The starting design is a 66-residue minibinder that lays its N-terminal loop and first two helices against a VCBS repeat-containing protein from an Alphaproteobacteria bacterium.

Starting design: NFADLDDNDEYSPEELERFRKMAAEILRKFKFTEAELESLAKTFSGMSESAREVLEDLIREYRRSQ

Target: MPYAAQTAYGMEMLNFEKQISPTALILMSNYVQKNLEMNMENFKAVEIDLNRDGLNEYIIRQKKCYGGEQACTYYILAESRGNMVLLGKIRARNLALGGSYTYGVQDILAFQSNNNDYEYDIFIWDPPSKMYILKRQTAG

Co-folded model of the target and the binder:
């Protein structure tokens, strides 16, 4: 089922199948090489407008995720002056965009279990730290 | 707006060489219009001088290969 709109009760799934612009690919590849010492060919990415300003932000993860319970590390990135800046680092089995905004930035939902779509963490934008931070866990 | 978040770190020689190789590969792999090349140069104009100069050289080489 396509999730194209953000609503008070909805969530929007990330679509890693869309093609990424070559400019965005250079930006993300530079981040991955410089900060993670990895190769972008091993990552997937999505372009998303997290703060409704008409400019995309980016979420990336490795194509194959390692460690217990098959969780992945997601990096939320924004372009600033030709570089990607880290907005958040979230470990989860899956992510979705929440229906709510905090300080004008879309909340991110982090699913920690494959068996229960009702168990997720909520990450919200925190202006003082300039990062997404954990707000609460819904099942815990 | 996230425009003022970058801390503008300098590149080591090793980081710069990796950046050069990566950017060159992408520029060979994709087709760019002149408008896209100008947009690319503008996007990266705020990088450190060494990295910006590398990208500008690669864009010039791309244009010559057309």
């Amino acid at each position: 089922m396509p999730y194209a709109a953000q609503t008070a009760y909805g969530m929007e799934m990330l679509n890693f199948e869309k093609q990424i612009s070559p400019t965005a690919l250079i930006l993300m590849s530079n981040y991955v090489q410089k900060n993670l010492e990895m190769n972008m060919e091993n990552f997937k990415a999505v372009e998303i407008d997290l703060n409704r300003d008409g400019l995309n932000e980016y979420i990336i993860r490795q194509k194959k995720c390692y460690g217990g319970e098959q969780a992945c590390t997601y990096y939320i990135l924004a372009e600033s002056r030709g570089n990607m800046v880290l907005l958040g680092k979230i470990r989860a089995r899956n992510l979705a965009l929440g229906g709510s905004y905090t300080y004008g930035v879309q909340d991110i939902l982090a699913f920690q279990s494959n068996n229960n779509d009702y168990e997720y963490d909520i990450f919200i934008w925190d202006p003082p730290s300039k990062m997404y931070i954990l707000k609460r866990q819904t099942a815990g | 707006n996230f425009a003022d978040l970058d801390d503008n770190d300098e590149y080591s020689p090793e980081e710069l060489e990796r950046f050069r190789k990566m950017a060159a590969e992408i520029l060979r792999k994709f087709k760019f219009t002149e408008a896209e090349l100008e947009s690319l140069a503008k996007t990266f104009s705020g990088m450190s001088e060494s990295a910006r100069e590398v990208l500008e050289d690669l864009i010039r080489e791309y244009r010559r290969s057309q």

All complexes here are modelled, and all binding outcomes are predicted from them rather than measured.

Binder Phe2 sits among target Asn51, Glu57, Ala78, Leu87, Val105 and Trp125. Binder Met22, Ile26, Phe30, Leu40 and Phe44 cover the target's helical stretch from Pro22 to Gln33, while binder Tyr11 hydrogen-bonds to target Asn30. Binder Met47 pairs its backbone with that of target Arg81. Each mutant is made from and compared with the best design so far, called the reference.

For the Tyr11Arg+Glu15Ile+Met22Tyr mutant, predicted binding deteriorates. Arg11 keeps the tyrosine's contacts, but Ile15 moves from target Lys34 to Gln33. Tyr22 leaves target Ile26, Asn30 and Gln33 for Leu25, Met40 and Glu41, and the pose shifts. The ring may fit poorly where flexible methionine lay, though this mutant cannot separate the substitutions.

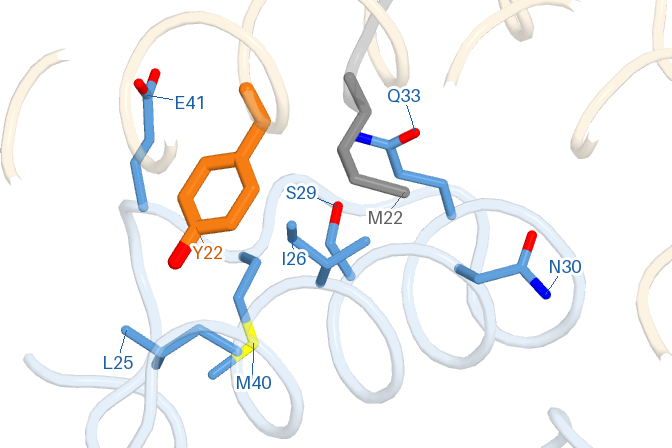
Met22Tyr, with the old side chain gray, the new one orange, and target residues including Ile26, Ser29 and Met40 blue. These views use one predicted model apiece and draw its polar contacts as dashes; the discussion ignores those that don't recur across predictions.

Phe2Tyr+Glu10Asp+Met47Leu is predicted to yield a much looser binder. No reliable placement emerges, so there are no new contacts to read. One possibility is that the largely nonpolar pocket around binder Phe2 cannot accommodate an added hydroxyl.

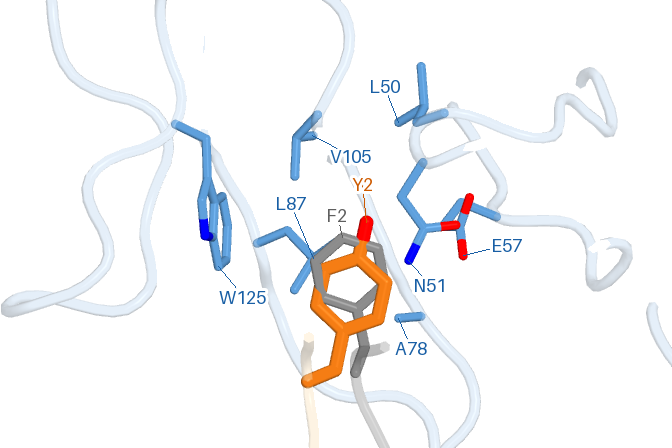
Phe2Tyr among target Asn51, Glu57, Leu87, Val105 and Trp125.

The modelled grip of Ala3Val+Asp4Ala+Phe19Asp neither tightens nor loosens appreciably, and the reference stays. The pose, however, is different. Position 3 loses its backbone hydrogen bond to target Ser80, and Asp19 hydrogen-bonds to target Ser21 and Thr23, whereas the phenylalanine lay against target Asn30. The tie therefore says little about aspartate in the original pose.

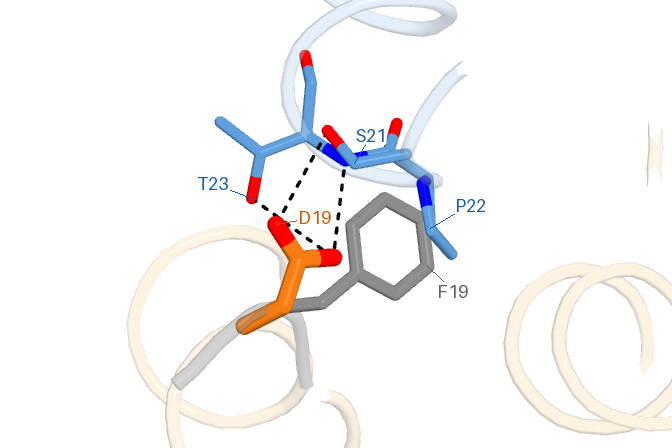
Phe19Asp beside target Ser21, Pro22 and Thr23, with the old binder laid onto the new pose.

Per the model, Phe2Asn+Asp6Val+Phe44Gln severely impairs recognition of the target. The binder finds no dependable position. The substitutions remove the ring in the target's Trp125 pocket, the charge paired with target Arg81, and the ring against target Ile26 and Leu27. Any of these losses could contribute.

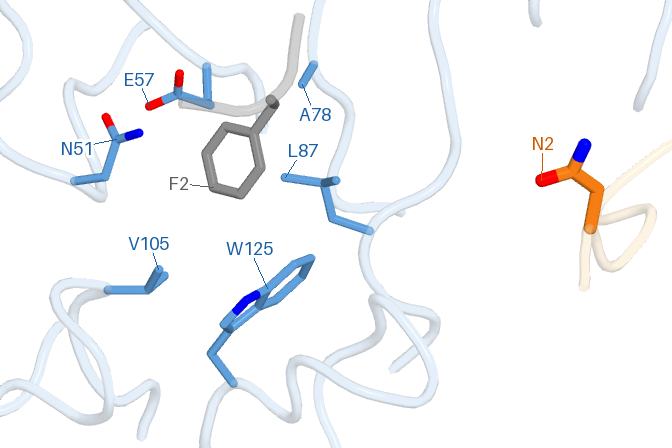
Phe2Asn laid onto the earlier pose, among target residues including Leu87, Val105 and Trp125.

For Glu15Leu+Arg18Glu+Met47Phe, computed binding deteriorates sharply. Again the placement is uncertain, so contacts cannot explain the result. Removing an acid near target Lys34 and crowding the turn at target Arg81 and Gly82 are both plausible costs.

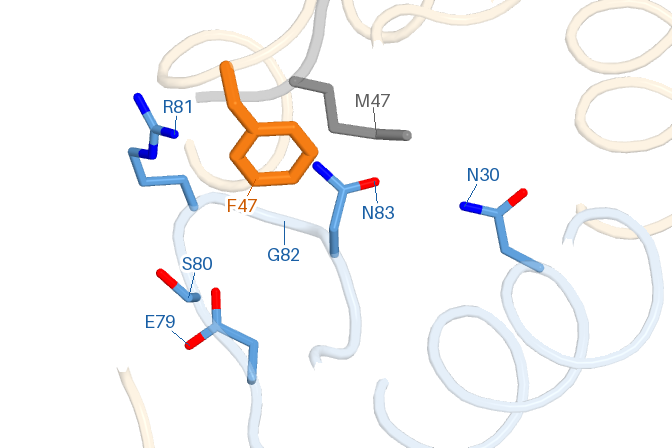
Met47Phe laid onto the earlier pose, near target Asn30, Arg81 and Gly82.

Glu25Arg yields a tighter predicted binder and becomes the reference. Neither side chain at this first-helix position touches the target consistently, and binder Thr43 loses contact with target Leu27, so the contacts do not explain the gain. The charge reversal might act at longer range or within the binder.

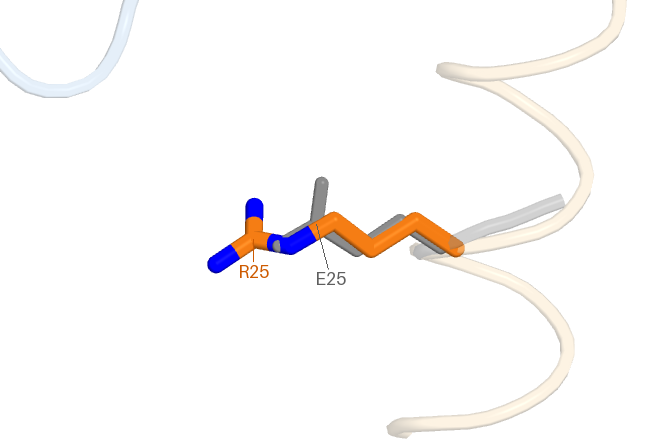
Glu25Arg, with no target residue close enough to draw.

The predicted grip of the Gly46Ala mutant loosens. Glycine, in the loop after the second helix, only grazes target Arg81, whereas alanine rests against it. That arginine loses its salt bridge to binder Asp6 and its backbone hydrogen bond to binder Met47, suggesting that even a methyl group disturbs this loop's fit.

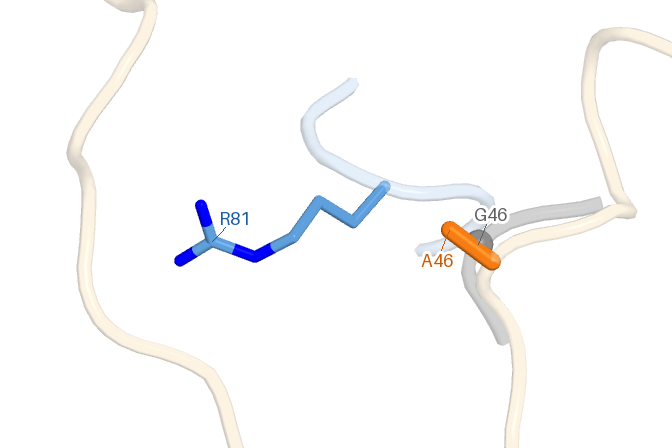
Gly46Ala beside target Arg81.

Per the model, Asn1Ser+Ala3Ser+Asp6Glu enhances recognition, and all three are carried forward. Where asparagine made only glancing contact, Ser1 forms backbone hydrogen bonds to target Asn51 and Asp53, meets target Leu55 and bonds to the backbone of target Glu79. Position 3 gives up its bond to target Ser80, and position 6 its salt bridge to target Arg81, while the backbone of binder Asp4 gains a bond to target Lys130. A better-anchored terminus may outweigh the losses, though no substitution is isolated.

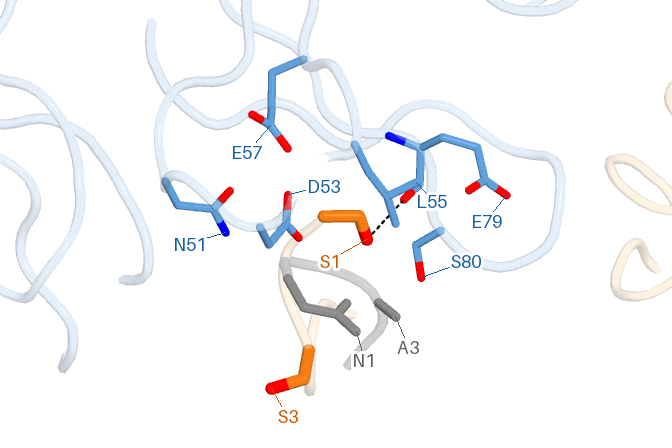
Asn1Ser and Ala3Ser near target Asn51, Asp53, Leu55, Glu79 and Ser80.

For Glu36Asp, binding is expected to deteriorate. This second-helix position, previously without lasting contact, now brushes target Pro22 and Thr23. Binder Phe30 leaves target Pro22, and binder Glu15 loses its salt bridge to target Lys34. Aspartate's lower helix propensity may be responsible.

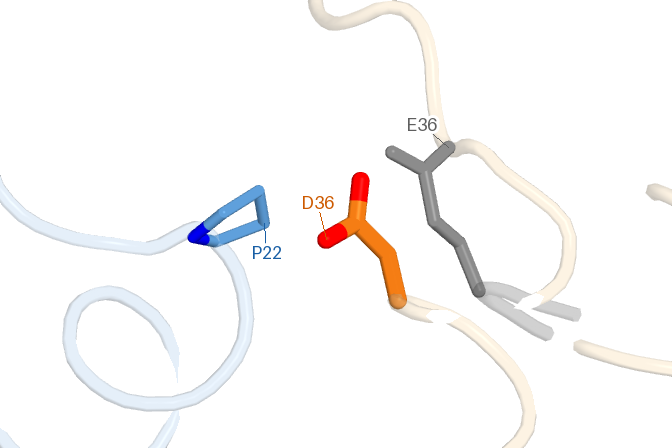
Glu36Asp beside target Pro22.

Asp4Glu+Tyr11Gln+Gly46Asn yields a far looser binder in the model. Glu4 loses the backbone bond to target Lys130, and Asn46 presses against target Arg81. Gln11 keeps neither the tyrosine's hydrogen bonds to target Asn30 and Asn83 nor its contact with target Lys34. The cost may be shared among these sites.

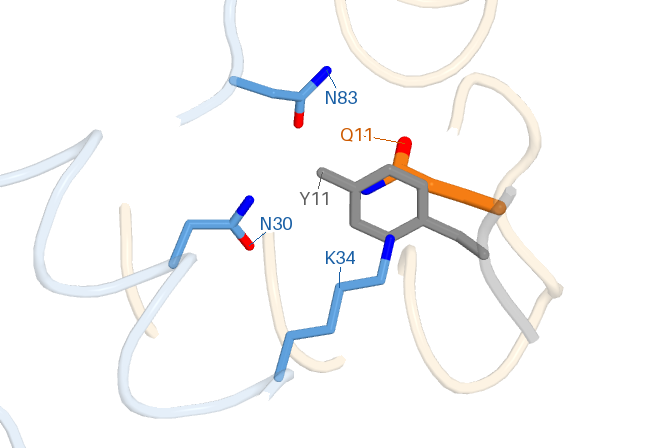
Tyr11Gln near target Asn30, Lys34 and Asn83.

With Gly46Ala alone on the current reference, the computed grip loosens greatly. Alanine again leans on target Arg81, and this time binder Tyr11 and Glu15 lose their interactions with target Lys34. Glycine's small size or backbone freedom seems to matter here.

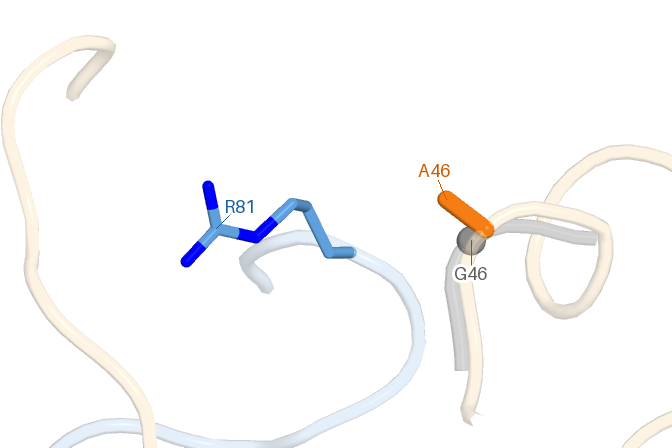
Gly46Ala next to target Arg81.

Per the model, Leu40Met strongly impairs recognition. Leucine on the second helix sits against target Thr23 and Ile26, which methionine only skims, and several contacts of the binder's N-terminal loop also go. A compact, branched side chain appears to suit this patch better.

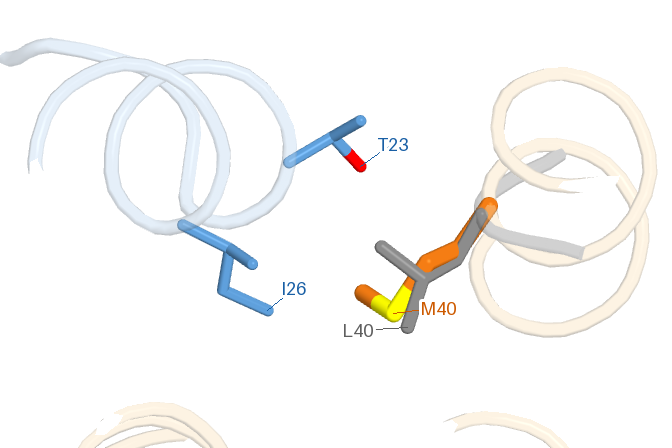
Leu40Met beside target Thr23 and Ile26.

For Tyr11Ser, predicted binding deteriorates steeply. Serine loses the hydrogen bonds to target Asn30 and Asn83 and scarcely reaches target Lys34. Binder Asp9 picks up target Lys34 and Asn83 without making up the difference. The tyrosine's reach and ring surface probably matter, since a hydroxyl alone does not suffice.

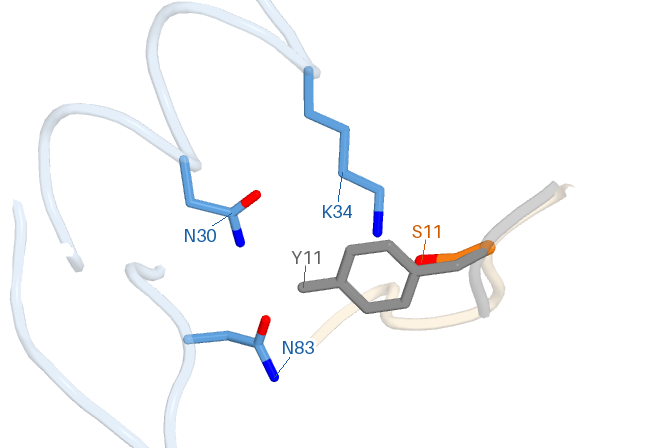
Tyr11Ser near target Asn30, Lys34 and Asn83.

Asp7Pro+Glu10Ile+Arg18Lys yields a tighter modelled binder and becomes the reference. Position 7 trades a salt bridge to target Arg81 and a hydrogen bond to target Asn83 for close contact with target Ser80, Asn83 and Val85. Positions 10 and 18 keep their contacts. The backbones of binder Ser3 and Leu5 regain bonds to target Ser80, while bonds to target Asp53 and Lys130 lapse. Proline may brace the loop in a favorable shape, but its share of the gain is untested.

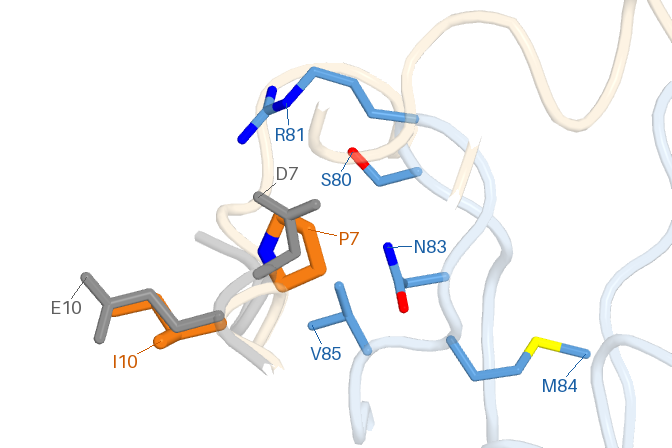
Asp7Pro and Glu10Ile, with target Ser80, Arg81, Asn83 and Val85.

The predicted grip of the Met22Tyr mutant loosens greatly. As before, tyrosine keeps target Ser29 and reaches target Met40 but abandons target Ile26 and Asn30. A new salt bridge from binder Arg25 to target Glu41 does not compensate. Methionine probably follows the target helix more closely than a rigid ring can.

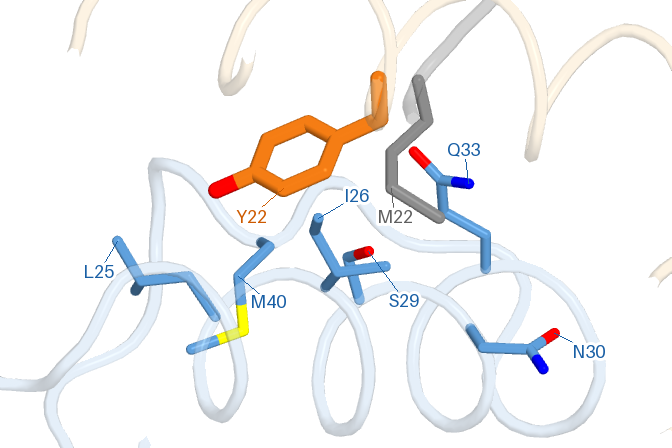
Met22Tyr among target Ile26, Ser29, Asn30 and Met40.

Per the model, Phe32Trp leaves recognition essentially intact, and the reference stays. Either ring, in the loop between the helices, lies against target Pro22. Binder Leu40 gains contact with target Thr23 and Ile26, with no clear benefit.

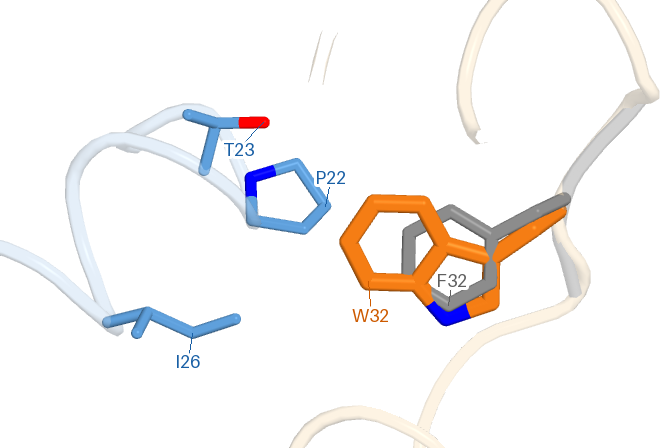
Phe32Trp near target Pro22, Thr23 and Ile26.

For Lys18Arg, predicted binding persists about unchanged, and lysine is kept. Arginine retains the backbone hydrogen bond to target Gln33 but no longer nestles against it. This reversal suggests that the earlier gain came from Asp7Pro, Glu10Ile or both.

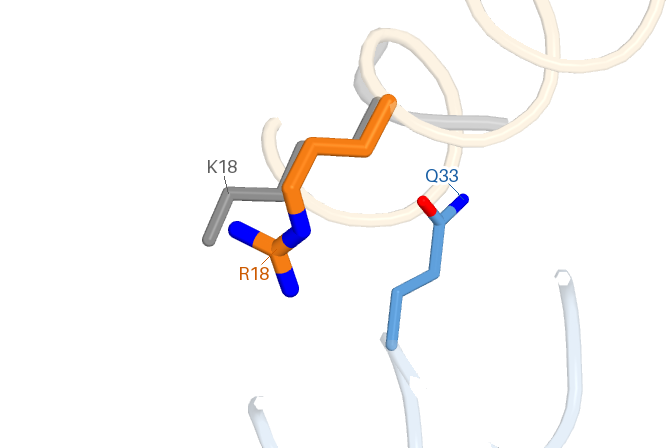
Lys18Arg beside target Gln33.

The best design overall carries Asn1Ser+Ala3Ser+Asp6Glu+Asp7Pro+Glu10Ile+Arg18Lys+Glu25Arg. It is predicted to bind far better than the start, with a confidently modelled interface.

Final design: SFSDLEPNDIYSPEELEKFRKMAARILRKFKFTEAELESLAKTFSGMSESAREVLEDLIREYRRSQ

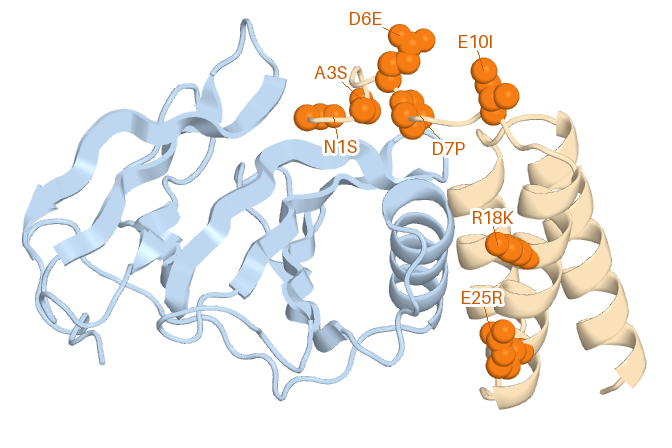
The final complex, with the target pale blue, the binder pale orange and side chains that differ from the start as orange spheres.

The predictions favor a binder whose N-terminal loop places Phe2 in the target's Trp125 pocket and offers backbone hydrogen bonds to target Ser80. Binder Ser1 and Pro7 belong to the favored loop, although each arrived with other substitutions. Along the target helix, the predictions favor a long, hydrogen-bonding aromatic at binder Tyr11, a flexible nonpolar chain at Met22 and a branched one at Leu40, with Gly46 left small beside target Arg81. Single substitutions support all four choices, even though Leu40 is not a steady contact in the final complex.

Contacts also argue for keeping the acid at binder Glu15, the nonpolar surface of binder Phe19, Ile26, Phe30 and Phe44, and the backbone pairing of binder Met47. Binder position 18 accepts lysine or arginine, position 32 accepts phenylalanine or tryptophan, and position 25 does better with arginine than glutamate. On the binder, the predictions disfavor a short side chain at 11, tyrosine at 22, aspartate at 36, methionine at 40 and added bulk at 46.